Scientist: This site sets greasy side chains next to charged and hydrogen-bonding groups, so a binder has to cover a mixed surface while competing with water. The target is an ANK_REP_REGION domain-containing protein from Enterobius vermicularis.

Its sequence is: MEYYYGEQLTQYAEKGDLEGIRVLLEKHQEFDEERIEEAMKTALFAASRKGHTGIVKMLIDYGANVVSTDELEVILCC

The starting minibinder, 70 residues long, is: PSASERAAQRLAELIEREASKLPPKERRELLRRAEWFKRNFKNMSKEERSDAIAEMFVMDVQAAEAVRRQ

Computed backbone of the complex, before any changes:
Amino acid sequence: MEYYYGEQLTQYAEKGDLEGIRVLLEKHQEFDEERIEEAMKTALFAASRKGHTGIVKMLIDYGANVVSTDELEVILCC
Amino acid sequence: PSASERAAQRLAELIEREASKLPPKERRELLRRAEWFKRNFKNMSKEERSDAIAEMFVMDVQAAEAVRRQ
């Protein structure tokens, strides 16, 4: 299950399918944090290369690591 | 400064370092955006902050991609 999650996340990110991303991100709490972080980082670059800024924003909001996750939480918390 | 101010400053500094790898035009544009974010983030909503961060990241990645295509 975790093995396919990263591939699906990246495919949705490349296609620009924001709702597909939302559904997968809502499931990520059930998986290992390290594998989720890698999957989100890969999807983040894929969406960025295609210019899907809305998907990039959603990935960042869910903690995708553009910088330290802790720093993003501090910035977005307040 | 607050914890959020320090985090925003560190984010802007990281973006500025990444921008140094880019061609001159793209570097200047990304640096302007990073400086603007650093100056303005306190007046931005949570939504506006995440929008600005996403935009800067997209600018960086797309500029780096343009270099690769040459």
């Amino acid at each position: 299950m975790e093995y396919y999650y990263g591939e699906q996340l990246t495919q949705y990110a490349e296609k620009g399918d924001l709702e597909g991303i939302r559904v997968l991100l809502e499931k990520h709490q059930e998986f290992d944090e390290e594998r989720i972080e890698e999957a989100m980082k890969t999807a983040l670059f894929a969406a960025s290369r295609k210019g899907h800024t809305g998907i990039v924003k959603m990935l960042i909001d869910y903690g995708a690591n553009v910088v330290s996750t802790d720093e993003l939480e501090v910035i977005l918390c307040c | 400064p607050s914890a959020s101010e320090r985090a925003a400053q560190r984010l802007a500094e990281l973006i500025e370092r990444e921008a140094s790898k880019l061609p001159p035009k793209e570097r200047r544009e990304l640096l302007r955006r990073a400086e603007w974010f650093k100056r303005n983030f306190k007046n931005m909503s949570k939504e506006e902050r995440s929008d600005a961060i996403a935009e800067m990241f997209v600018m960086d990645v797309q500029a780096a991609e343009a270099v690769r295509r040459q």

How are the changes judged?

Colleague: Structures and outcomes alike are computed, not measured, with each effect coming from a comparison of predicted interfaces. Every variant is compared with the parent sequence, meaning the best design so far.

Scientist: Take binder phenylalanine 57 to histidine, in helix 3. The phenylalanine rests against target Leu44, Phe45, Ser48 and Val66. Is this variant predicted to bind worse than the parent sequence?

Colleague: Yes, worse, so it is set aside. Histidine keeps target Leu44 and Val66 and hydrogen-bonds to Ser48, but loses Phe45. In this setting, that bond apparently does not repay the cost of burying a polar ring.

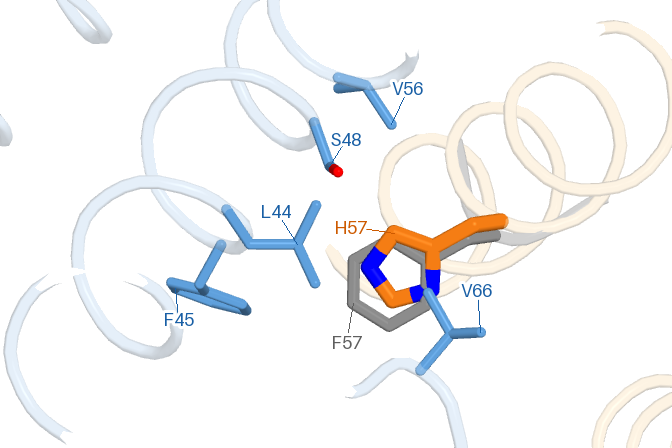
Phenylalanine 57 to histidine, with the old side chain gray, the new one orange, and target Leu44, Phe45, Ser48 and Val66 blue. Only one of the repeated predictions is pictured each time, with dashes for its possible hydrogen bonds; the description keeps to bonds found in a majority of the models.

Scientist: Binder Glu65, in helix 3, only grazes target Arg49. Does changing glutamate 65 to aspartate hurt predicted binding?

Colleague: Yes, it hurts, and glutamate stays. Aspartate also just brushes target Arg49. Its shorter reach may matter, but the contacts do not explain the loss.

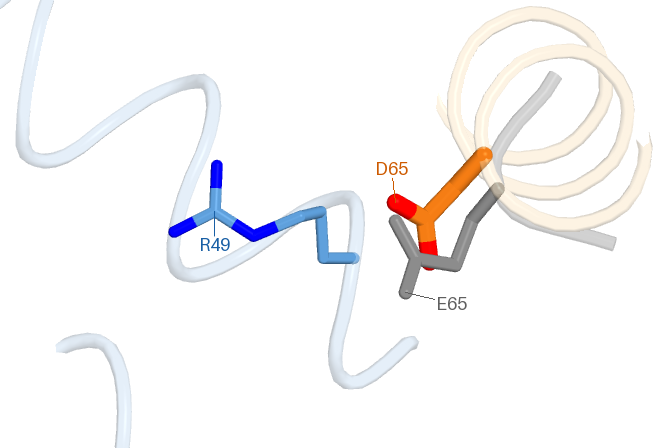
Glutamate 65 to aspartate, beside target Arg49.

Scientist: Binder Ile53, in the same helix, leans on target Ile60. Does isoleucine 53 to leucine improve modelled binding?

Colleague: No, it is roughly neutral and is not kept. Leucine hardly reaches target Ile60, and the binder shifts. Binder Gln62 gains a hydrogen bond to the backbone of target Arg49, while helix 1 loses packing against target Glu71, Val74 and Ile75. These effects may cancel.

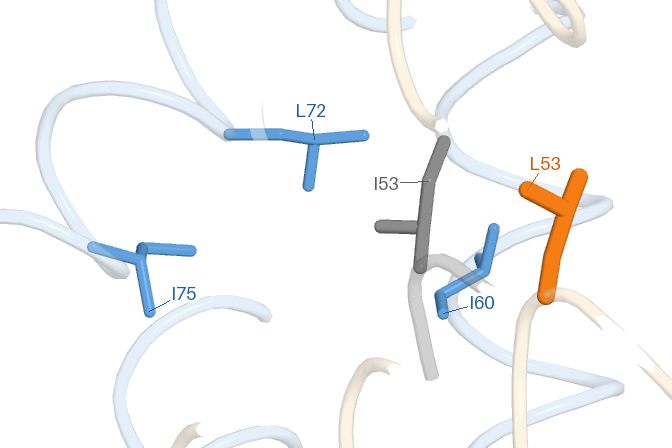
Isoleucine 53 to leucine, with target Ile60, Leu72 and Ile75.

Scientist: Binder Asp60, in helix 3, has no lasting contact with the target. Does aspartate 60 to leucine weaken or strengthen the predicted association?

Colleague: It strengthens it, and joins the parent sequence. The leucine lies against target Leu76. The benefit could come from that contact or from removing a carboxylate, which is costly to strip of water near a greasy surface.

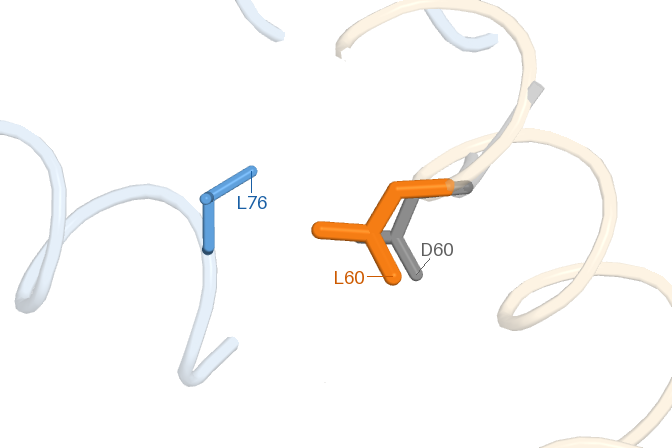
Aspartate 60 to leucine near target Leu76, with the old binder laid onto the new pose.

Scientist: Binder Ala54, in helix 3, nestles against target Val56 and Lys57. With alanine 54 to asparagine, is the variant expected to be a poorer binder?

Colleague: Yes, far poorer, so alanine stays. The binder moves, leaving asparagine in faint contact with target Ile60 and Val66, and binder Glu47 loses its salt bridge to target Lys57. There is probably little room here for more than a methyl group.

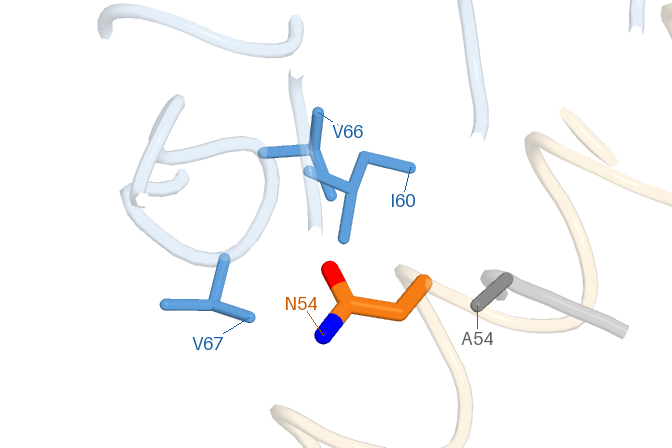
Alanine 54 to asparagine, with target Ile60, Val66 and Val67 and the old binder overlaid on the new pose.

Scientist: Binder Ser50, in helix 3, touches target Lys57 and hydrogen-bonds to target Asp61. How would you characterise the impact of serine 50 to lysine on the bound state?

Colleague: The modelled bound state is stabilised, and the change is carried forward. Lysine forms a salt bridge with target Asp61, and the pose adjusts. Binder Glu18 now meets target Leu76, binder Glu65 meets target Arg49, and binder Gln62 hydrogen-bonds to the backbone of target Ser48, though binder Ile53 leaves target Ile60. Both the charge pairing and the new seating plausibly contribute.

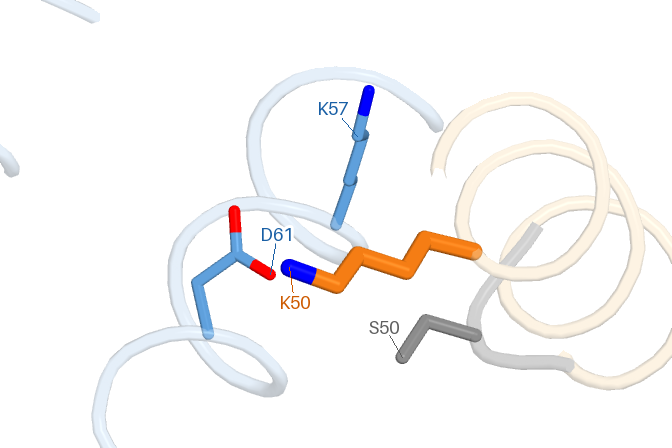
Serine 50 to lysine, with target Lys57 and Asp61.

Scientist: Binder Arg68, near the end of helix 3, lies against target Cys78 and hydrogen-bonds to its backbone. Is the arginine 68 to glutamine variant predicted to bind worse?

Colleague: No, it is equivalent, and the parent sequence stands. Glutamine only skims target Cys77 and Cys78, which suggests that this hold on the target's tail adds little.

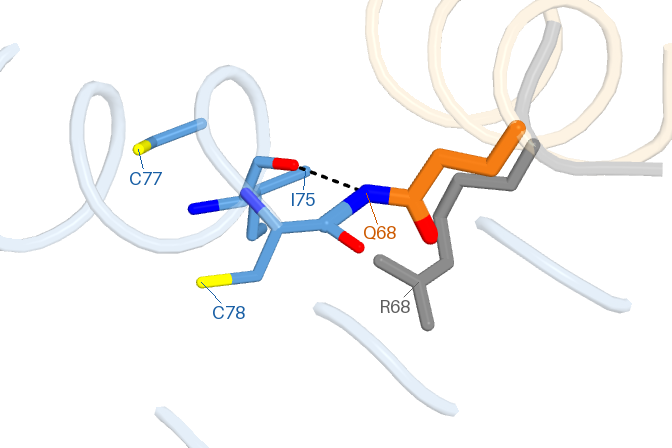
Arginine 68 to glutamine, with target Ile75, Cys77 and Cys78.

Scientist: Back to binder Ala54 and its contact with target Val56 and Lys57. Does alanine 54 to arginine hurt computed binding?

Colleague: Yes, badly, and it is dropped. Arginine settles on target Ile60 as the binder is displaced. The salt bridges from binder Lys50 to target Asp61 and from binder Asp51 to target Lys57 disappear. As with asparagine, bulk is the likely problem.

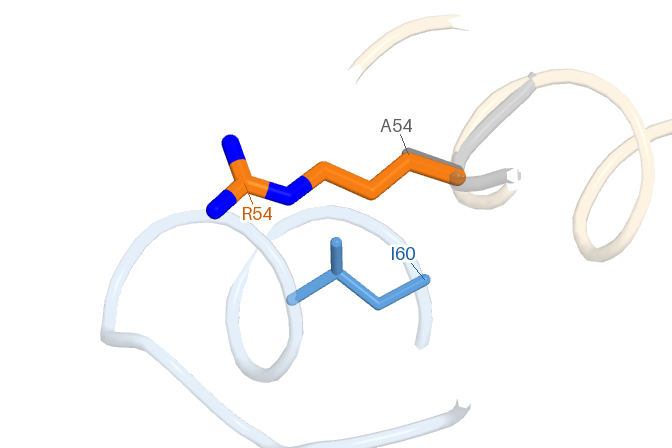
Alanine 54 to arginine near target Ile60, with the old binder overlaid on the new pose.

Scientist: A helical turn along, binder Val58 contacts target Ser48, Thr53 and Val56. Does valine 58 to leucine improve predicted binding?

Colleague: No, it makes it much worse, so valine remains. Leucine keeps target Ser48 but trades Thr53 and Val56 for the loop residue Gly51, and binder Glu18 loses target Leu76. Both side chains are greasy, so shape seems decisive: valine is shorter and branches closer to the backbone.

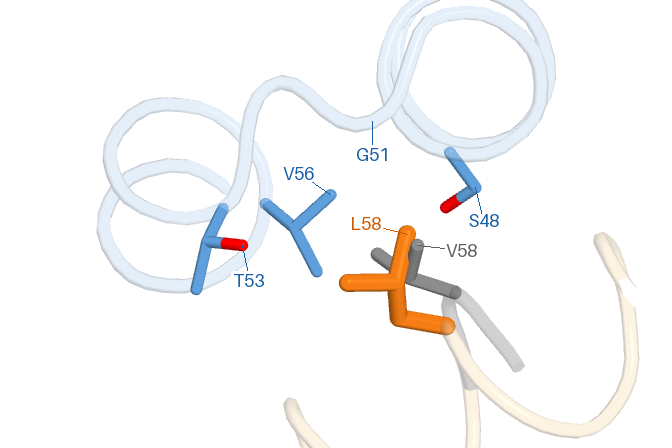
Valine 58 to leucine, with target Ser48, Gly51, Thr53 and Val56.

Scientist: In helix 1, binder Arg17 makes glancing contact with target Leu76. Does arginine 17 to leucine weaken or strengthen the modelled association?

Colleague: It does neither, and is not adopted. Leucine finds no consistent partner, and binder Arg68 loses its hydrogen bond to target Cys78. Binder position 17 looks peripheral.

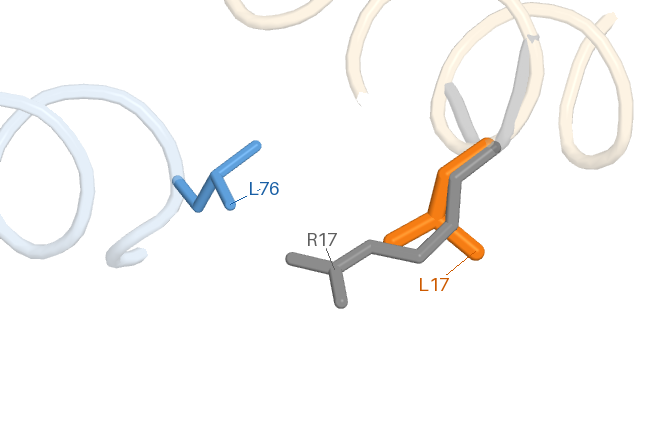
Arginine 17 to leucine, near target Leu76.

Scientist: Binder Leu60 now only brushes target Leu72 and Leu76. Is the leucine 60 to alanine variant expected to be a poorer binder?

Colleague: No, an equivalent one, though leucine stays in the parent sequence. Alanine makes no persistent target contact. The earlier gain here may therefore owe more to removing aspartate than to adding leucine, although the pose has moved since then.

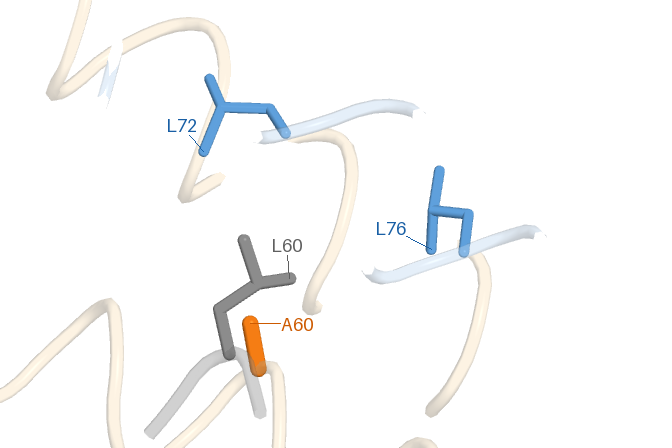
Leucine 60 to alanine, with target Leu72 and Leu76.

Scientist: Binder Glu18, in helix 1, rests on target Leu76. What does glutamate 18 to aspartate do to the bound state?

Colleague: It is predicted to destabilise it, so glutamate is retained. Aspartate touches target Leu72 as well as Leu76, and helix 3 gains packing against target Ile60 and Ile75. Those added contacts leave the decline unexplained.

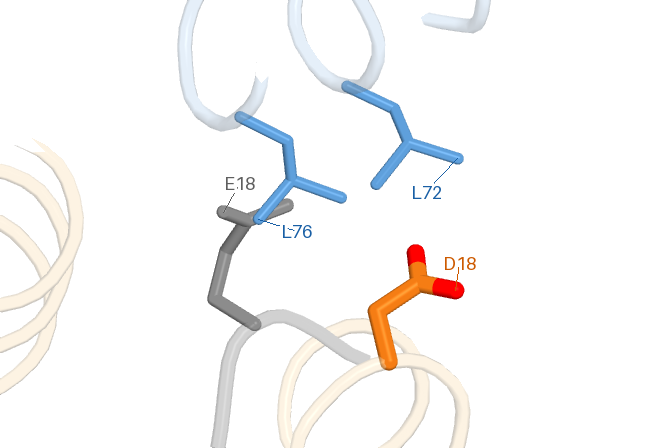
Glutamate 18 to aspartate, with target Leu72 and Leu76 and the old binder overlaid on the new pose.

Scientist: Consider phenylalanine 57 to histidine on the current parent sequence, with binder Lys50 and Leu60. The phenylalanine still contacts target Leu44, Phe45, Ser48 and Val66. Is this variant predicted to bind worse?

Colleague: No, it is better, and becomes the parent sequence. Histidine again lies against target Leu44 and Val66, but now hydrogen-bonds to target Glu71 as well as Ser48. Binder Ala7 and Leu11 gain contact with target Val67, and binder Ile53 regains target Ile60, while some other helix 3 contacts lapse. The intervening changes probably seat the binder so that the polar ring is better satisfied, which would explain the reversal.

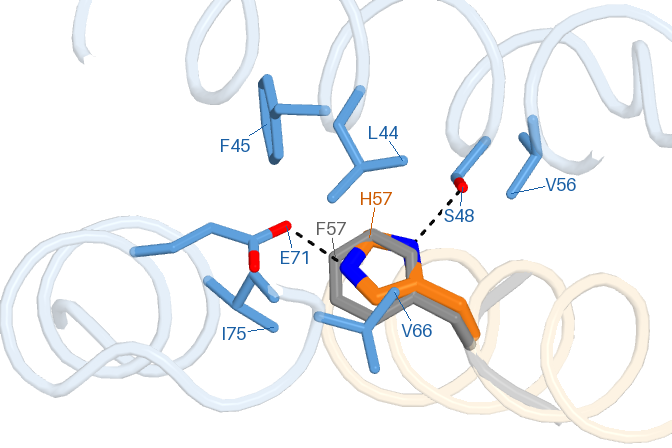
Phenylalanine 57 to histidine, with target Leu44, Phe45, Ser48, Val66 and Glu71.

Scientist: Binder Leu14, in helix 1, sits against target Leu72 and Leu76. Does leucine 14 to threonine improve computed binding?

Colleague: No, it is about neutral, and leucine stays. Threonine keeps only target Leu76, while binder Arg10 moves from target Val67 to Leu72, perhaps compensating.

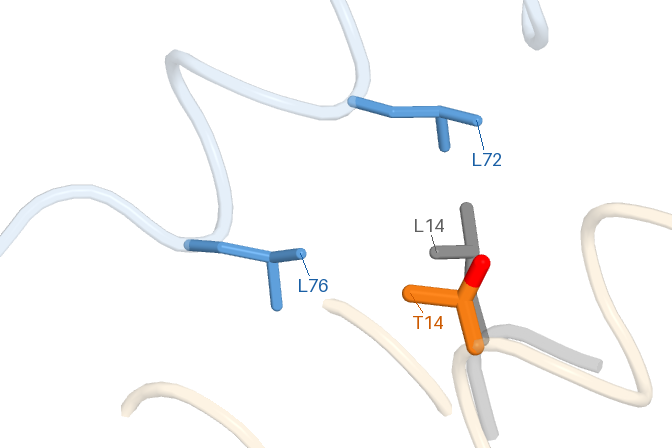
Leucine 14 to threonine, with target Leu72 and Leu76.

Scientist: Binder Leu11, also in helix 1, contacts the target's loop residue Val67. Does leucine 11 to proline weaken or strengthen the predicted association?

Colleague: It weakens it, and is discarded. Proline scarcely reaches target Val67, and binder Ala7 and Arg10 lose that residue too. Proline lacks the backbone amide hydrogen that a helix uses, so it may disturb this whole stretch.

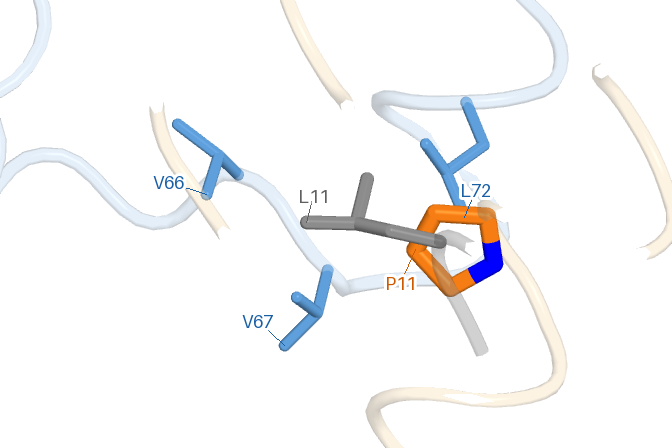
Leucine 11 to proline, with target Val66, Val67 and Leu72.

Scientist: Binder His57 touches target Leu44 and Val66 and hydrogen-bonds to Ser48 and Glu71. Is the histidine 57 to threonine variant expected to be a poorer binder?

Colleague: Yes, poorer, so histidine remains. Threonine contacts target Val56 and Val66, but the hydrogen bonds and the Leu44 contact vanish, and binder Ile53 loses target Ile60 and Val66. Threonine is presumably too short to span the ring's partners.

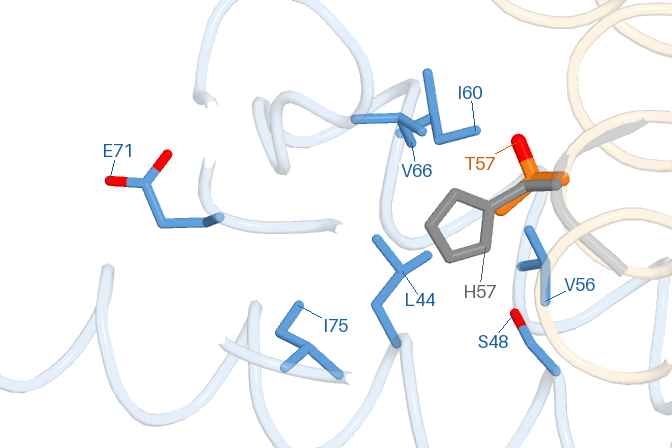
Histidine 57 to threonine, with target Leu44, Ser48, Val56, Val66 and Glu71.

Scientist: Which design comes out best overall?

Colleague: The one combining aspartate 60 to leucine, serine 50 to lysine and phenylalanine 57 to histidine. It is predicted to bind far better than the start, and its interface is modelled with confidence.

Its sequence is: PSASERAAQRLAELIEREASKLPPKERRELLRRAEWFKRNFKNMSKEERKDAIAEMHVMLVQAAEAVRRQ

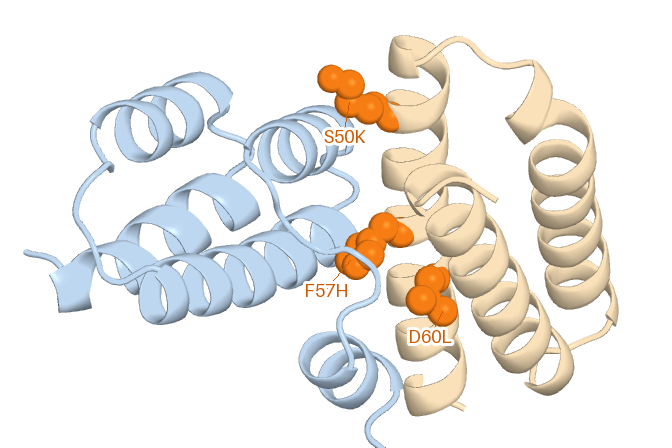
The whole final complex, with the target pale blue, the binder pale orange, and side chains that differ from the start as orange spheres.

Scientist: So what does this target want from a binder?

Colleague: The predictions favor a closely fitted helix 3. They prefer tiny Ala54 against target Val56 and Lys57, and compact Val58 against target Ser48 and Thr53. Binder position 57 suits a ring: histidine when it reaches both target Ser48 and Glu71, phenylalanine in the starting context. Around that core they favor complementary charges, with binder Lys50 facing target Asp61, binder Glu47 and Asp51 facing target Lys57, and binder Glu65 facing target Arg49. At binder position 60, nonpolar leucine or alanine serves. Helix 1 covers target Val67, Leu72 and Leu76, and binder positions 14, 17, 53 and 68 each tolerate the substitution tried.

The predictions argue against larger side chains at binder positions 54 and 58, proline at 11, threonine at 57, and aspartate at 18, 60 or 65.